# Binding a greasy patch with a basic rim

The site on this Desulfovibrio cation transporter poses a mixed chemical problem. Leucines and phenylalanines offer a nonpolar surface, but lysines, arginines and a strand's exposed backbone lie alongside them. A binder must cover the nonpolar groups without paying too much to strip water from their polar neighbours.

Target sequence: MKALHLLKYVRSFVDGRVRIRHPALHDASVAALAEARMKTIAGVASVECNPVSGSVLITYDSKIIPKDRLFAIGEAWAVYLDKVKTGKAADVPEF

Starting binder, 83 residues: HNPDEVTEEQVELLIELMEKASKLVLEVEKYGPYTEEEISEFINKLLKEAKKNLSKKAFKIFKDVILDAKEELKKLGYDIILN

The predicted pose of the binder on its target:
Amino acid sequence: MKALHLLKYVRSFVDGRVRIRHPALHDASVAALAEARMKTIAGVASVECNPVSGSVLITYDSKIIPKDRLFAIGEAWAVYLDKVKTGKAADVPEF
Amino acid sequence: HNPDEVTEEQVELLIELMEKASKLVLEVEKYGPYTEEEISEFINKLLKEAKKNLSKKAFKIFKDVILDAKEELKKLGYDIILN
């Protein structure tokens, strides 16, 4: 059951463009960290967080980030955001 | 297998249906005009396929994607009807 945990947070998905909604992203400091860190991932072209809706819109080069790697990155971030939402200590994902 | 469990086949179908719904929104934006009836028909066809072939868990996830698509279509001037 790959990626089912991540997929409950996905709201839009096409090749090269994904939008995620997560309750932790309503916190502006969490959103800013996610934006800054995801931008460092090779193949990510843009990251736009919206703390009002608790969402992030990511565009990426699918030749650099194929679907399997995208889901692995997304799962790690979903786990991180879950821990942040519950107030737990969490390591920011690195890729 | 447990009928309430989401299988790998259902995960793959869920991803496929998500892509179809999300692609529709982008196509409406780029290639308009479409009628609200044409857009509603396409979305409701996807909902029908999802309801028939996905577990309740996977279908609930798909519905969230459809609700997001409805919001995006409303920004484009289309107020579609979900069945």
């Amino acid at each position: 059951m790959k990626a089912l945990h991540l997929l409950k947070y996905v709201r839009s998905f096409v090749d090269g463009r994904v939008r995620i909604r997560h309750p932790a992203l309503h916190d502006a400091s969490v959103a800013a960290l996610a934006e800054a860190r995801m931008k460092t991932i090779a193949g990510v072209a843009s990251v736009e967080c919206n703390p009002v809706s608790g969402s992030v819109l990511i565009t990426y080069d699918s030749k650099i980030i194929p679907k399997d790697r995208l889901f692995a990155i997304g799962e790690a971030w979903a786990v991180y955001l879950d821990k942040v939402k519950t107030g737990k200590a969490a390591d920011v994902p690195e890729f | 297998h447990n009928p309430d469990e989401v299988t790998e086949e259902q995960v793959e179908l869920l991803i496929e249906l998500m892509e179809k719904a999300s692609k529709l929104v982008l196509e409406v934006e780029k290639y308009g005009p479409y009628t609200e009836e044409e857009i509603s028909e396409f979305i409701n066809k996807l909902l029908k396929e999802a309801k028939k072939n996905l577990s309740k868990k996977a279908f609930k996830i798909f519905k969230d994607v459809i609700l997001d698509a409805k919001e995006e279509l409303k920004k484009l001037g289309y107020d579609i009807i979900l069945n």

The binder meets the site mainly through helices 1 and 3. All structures and outcomes here are computed predictions, untested by experiment. Each mutant of the binder is compared with the working design, the best so far, and only improvements are carried forward.

## The edges of the interface

According to the prediction, changing aspartate 64 to glutamine makes the binder no better or worse at holding the target. Both side chains rest against target Arg11 from helix 3, so the negative charge appears dispensable.

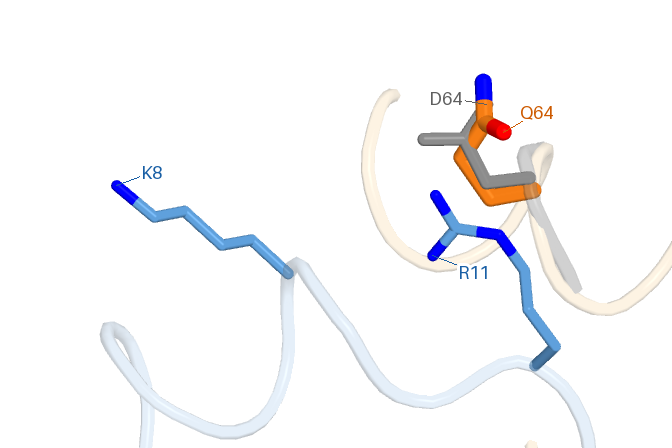
Aspartate 64 (gray) to glutamine (orange), with target Lys8 and Arg11 (blue). Dashes in these pictures mark polar contacts in a single prediction; the description keeps to bonds found in a majority of the models.

Glutamate 8 to isoleucine, compared with the working design, is predicted to preserve affinity. This helix 1 glutamate only grazes target Met1 and Lys2, and isoleucine makes no lasting contact, so there seems little to lose.

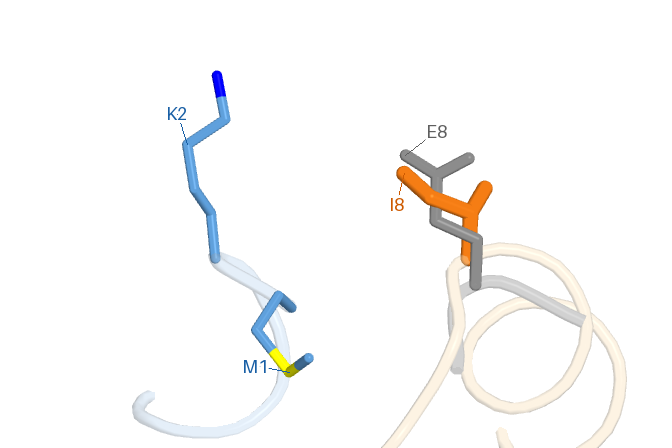
Glutamate 8 to isoleucine, with target Met1 and Lys2.

The modelled affinity conferred by glutamate 8 to glutamine roughly equals that of the working design. Glutamine just brushes target Met1, again suggesting a peripheral position.

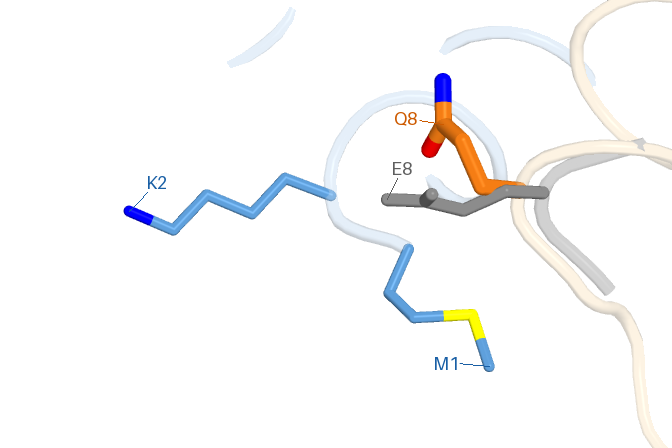
Glutamate 8 to glutamine, with target Met1 and Lys2.

## The strand and the nonpolar patch

In the prediction, valine 65 to aspartate makes the binder far worse at holding the target. Valine, on helix 3, lies against target Arg11, whereas the mutant cannot be placed reliably. An acid beside arginine looks attractive, but the cost of burying its charge may outweigh the attraction.

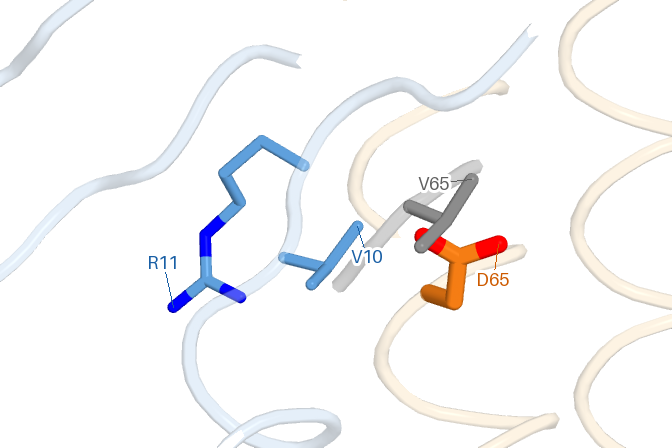
Valine 65 to aspartate, with target Val10 and Arg11.

Serine 22 to tyrosine is predicted to reduce affinity sharply. From helix 1, serine hydrogen-bonds to target Ser12 and the backbone of Phe13. Tyrosine loses both bonds, reaching target Val14 and hydrogen-bonding to Arg17 instead. Its ring is probably too large to sit so close to the strand.

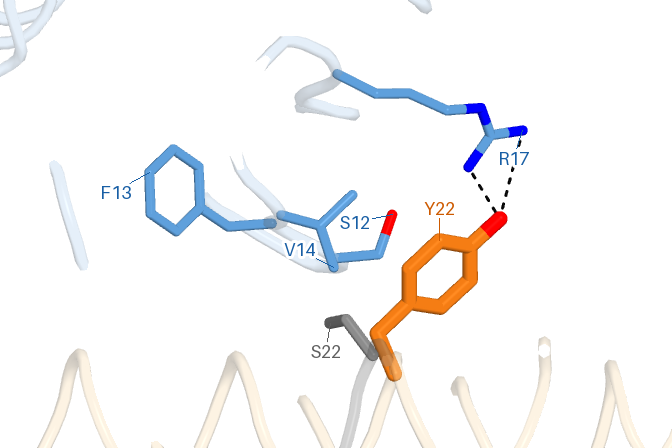
Serine 22 to tyrosine, with target Ser12, Phe13, Val14 and Arg17.

The computed affinity with isoleucine 15 to valine about matches that of the working design. Valine keeps this helix 1 position's contacts with target Leu7, Phe13 and Phe71 and also touches Lys67, so the smaller side chain apparently suffices.

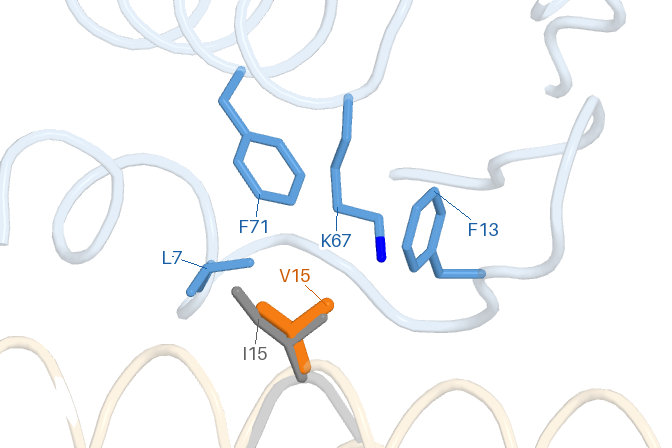
Isoleucine 15 to valine, with target Leu7, Phe13, Lys67 and Phe71.

According to the prediction, glutamate 19 to glutamine makes the binder better at holding the target. This helix 1 residue stays against target Phe13 but gives up a salt bridge to Lys67. A neutral amide may be cheaper to bury beside an aromatic ring. Binder Lys57 also meets target Leu4, though it does so in two mutants that bring no gain. Gln19 joins the working design.

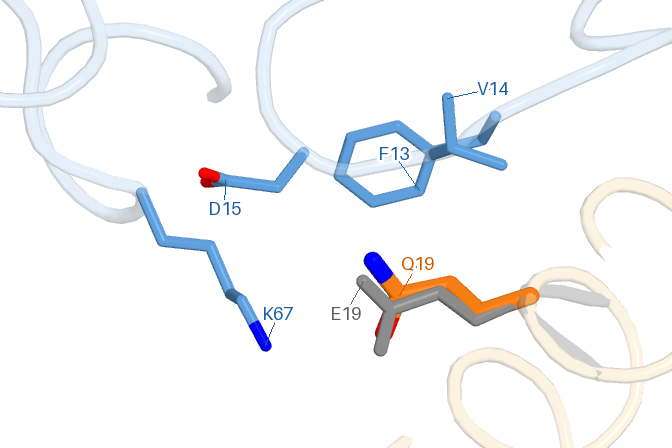
Glutamate 19 to glutamine, with target Phe13, Val14, Asp15 and Lys67.

Combining isoleucine 15 to alanine, lysine 23 to arginine, isoleucine 61 to arginine and glutamate 72 to glycine is predicted to reduce affinity greatly. No dependable complex emerges. Binder Lys23 and Glu72 only skim the target, while Ile15 fills the nonpolar patch and Ile61, on helix 3, covers target Leu4, Leu7 and Lys8. Lost packing is a plausible cause, but no substitution is isolated.

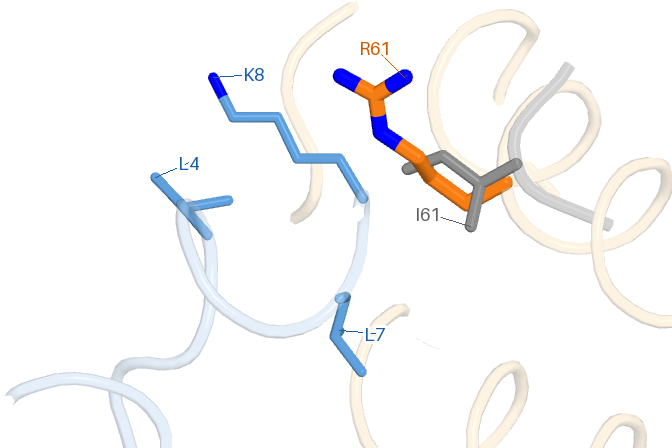
Isoleucine 61 to arginine, with target Leu4, Leu7 and Lys8.

The expected affinity conferred by isoleucine 15 to glutamate trails that of the working design. Glutamate forms a salt bridge with target Lys67 and still touches Phe71, but loses Leu7 and Phe13. The ion pair seems a poor exchange for that packing.

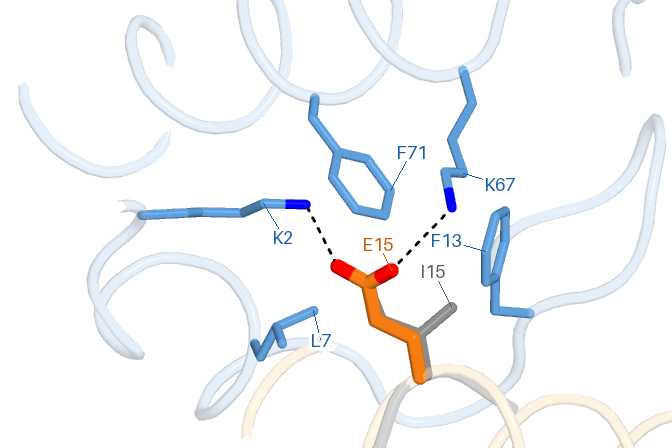
Isoleucine 15 to glutamate, with target Leu7, Phe13, Lys67 and Phe71.

## The arginines and the strand surface

Together, methionine 18 to asparagine, glutamine 19 to methionine, isoleucine 61 to tryptophan and aspartate 68 to glutamate make the binder far worse at holding the target in the prediction. Binder Asn18 trades packing against target Leu7 and Val10 for a hydrogen bond to the Phe13 backbone, while binder Met19 stays on that phenylalanine. On helix 3, Trp61 loses target Leu4 and Val65 loses target Arg11. Binder Glu68 keeps the salt bridge to target Arg19 and adds one to Arg21. The polar gains apparently cannot offset the lost packing, though individual effects remain unresolved.

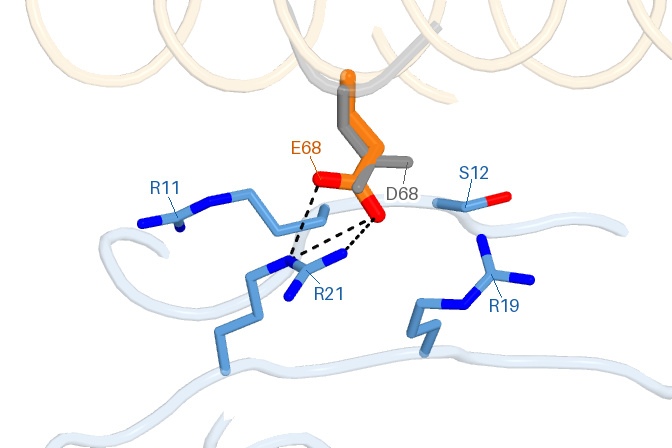
Aspartate 68 to glutamate, with target Arg11, Ser12, Arg19 and Arg21.

Valine 65 to phenylalanine is predicted to preserve affinity. The ring retains target Arg11 and reaches Val10. Binder Asp68 switches its salt bridge from target Arg19 to Arg11, and binder Glu72 pairs with target Arg21. There seems to be room for nonpolar bulk here, but no reward.

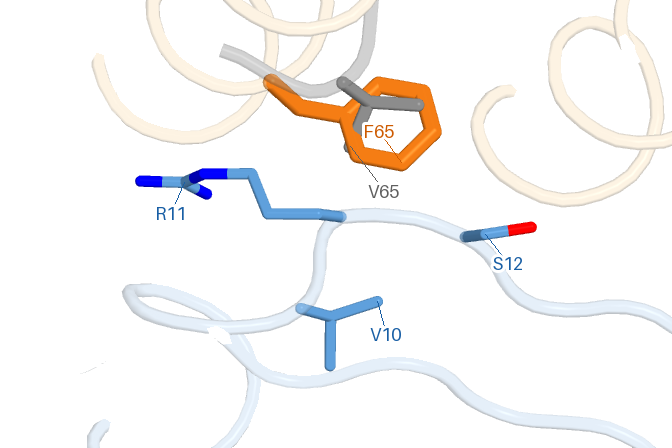
Valine 65 to phenylalanine, with target Val10, Arg11 and Ser12.

With glutamine 19 to lysine, serine 22 to methionine, isoleucine 61 to tyrosine and glutamate 71 to tryptophan, computed affinity falls far below that of the working design. The mutant finds no convincing placement. It removes both the serine hydroxyl at the target's Phe13 backbone and the helix 3 acid paired with target Arg21, but any of the four changes could contribute.

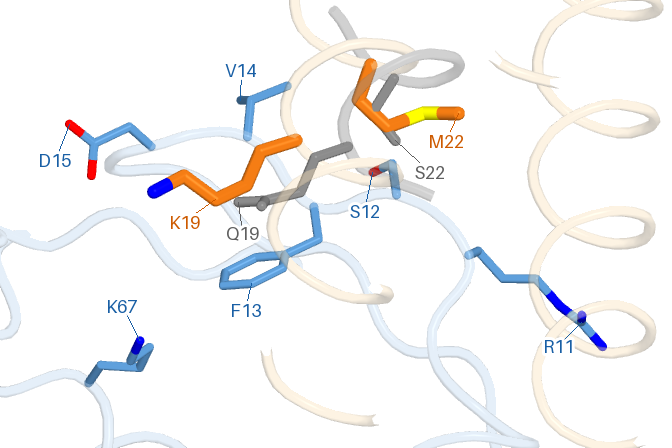
Serine 22 to methionine and glutamine 19 to lysine, with target Ser12, Phe13, Val14 and Lys67.

According to the prediction, glutamine 10 to glycine, methionine 18 to isoleucine, serine 22 to threonine and glutamate 37 to lysine jointly make the binder better at holding the target. Binder Thr22 keeps the hydrogen bond to the target's Phe13 backbone and adds contact with Val14. Binder Ile18 touches target Leu7 and Val10 more lightly than methionine does, and binder positions 10 and 37 make no stable contact before or after. Threonine's extra methyl may help, but the gain belongs to the group, and all four enter the working design.

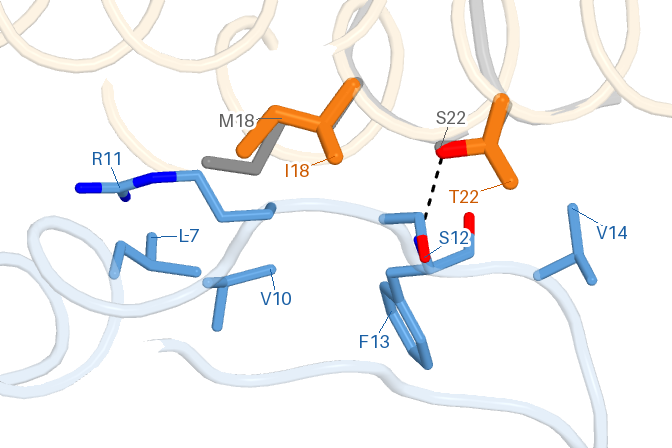
Serine 22 to threonine and methionine 18 to isoleucine, with target Leu7, Val10, Ser12, Phe13 and Val14.

A mutant carrying glutamate 8 to leucine, glutamine 19 to tryptophan, threonine 22 to methionine and valine 65 to tyrosine is predicted to lose much of its affinity. The old residues touch target Met1 and the strand from Arg11 to Val14, while the new ones cannot be located with confidence. Crowding and loss of the threonine hydroxyl are possible causes.

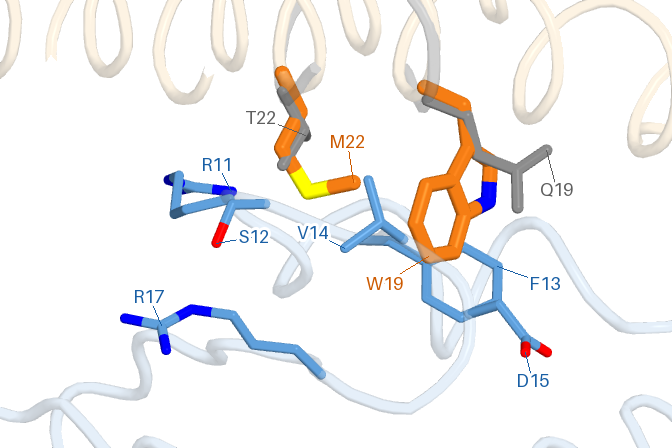
Threonine 22 to methionine and glutamine 19 to tryptophan, overlaid on the working design's pose, with target Ser12, Phe13, Val14 and Arg17.

The modelled affinity conferred by aspartate 64 to asparagine is level with that of the working design. Both residues only graze target Arg11, and the charge again looks unnecessary.

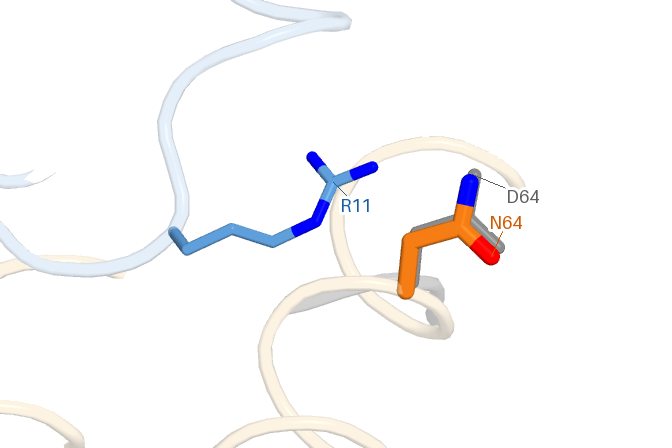
Aspartate 64 to asparagine, with target Arg11.

## Around the target's leucines

In the prediction, isoleucine 15 to leucine makes the binder worse at holding the target. Leucine keeps target Leu7 and Phe71 but loses Phe13. Other contacts shift too, with binder Ile61 leaving target Leu4. Since valine is tolerated, branching at the beta carbon may provide a fit that hydrophobicity alone cannot.

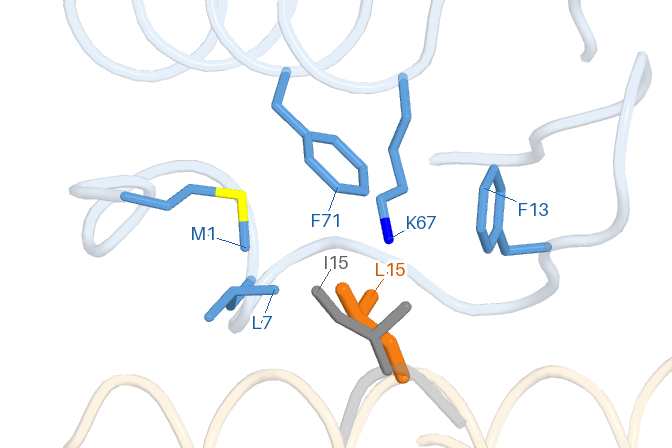
Isoleucine 15 to leucine, with target Leu7, Phe13 and Phe71.

Lysine 57 to glutamate, compared with the working design, is predicted to enhance affinity. Both side chains lean on target Leu4 from helix 3, so the contacts do not explain the gain. A negative charge may simply suit this basic surface better. Glu57 is kept.

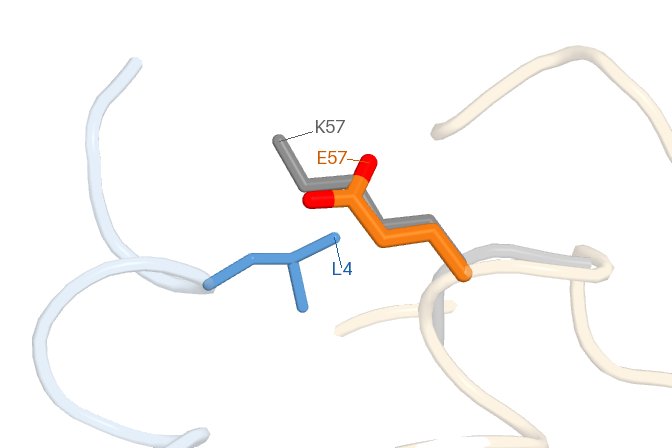
Lysine 57 to glutamate, with target Leu4.

## The whole interface

The best design carries Gly10, Ile18, Gln19, Thr22, Lys37 and Glu57. It is predicted to bind far better than the start, with a confidently modelled interface.

Its sequence: HNPDEVTEEGVELLIELIQKATKLVLEVEKYGPYTEKEISEFINKLLKEAKKNLSKEAFKIFKDVILDAKEELKKLGYDIILN

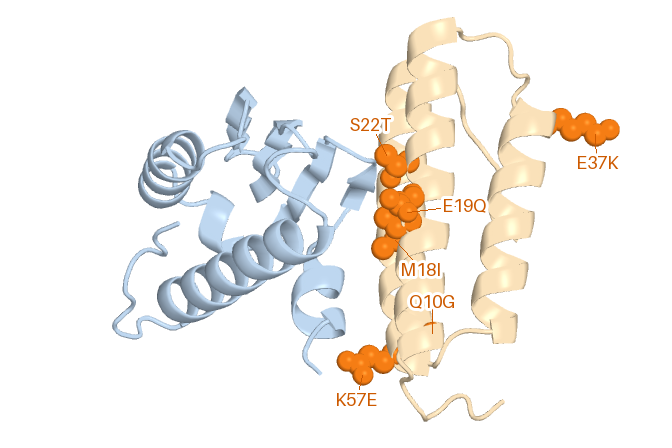
The final complex, with the target pale blue, the binder pale orange and side chains that differ from the start as orange spheres.

The predictions favor an interface built around binder positions 15 and 22. Position 15 suits a beta-branched nonpolar residue, isoleucine or valine, that reaches target Phe13. Position 22 suits a small hydroxyl side chain, serine or threonine, that bonds to the same residue's backbone. Between them, glutamine is preferred to glutamate at 19. On helix 3, the favored design keeps nonpolar residues at 61 and 65, glutamate at 57, and an acid at 68 facing target Arg19 and Arg21. Binder positions 8 and 64 tolerate the single substitutions tried.

The predictions argue against acids at binder positions 15 and 65, leucine at 15, bulk at 22, and giving up nonpolar packing to gain a salt bridge.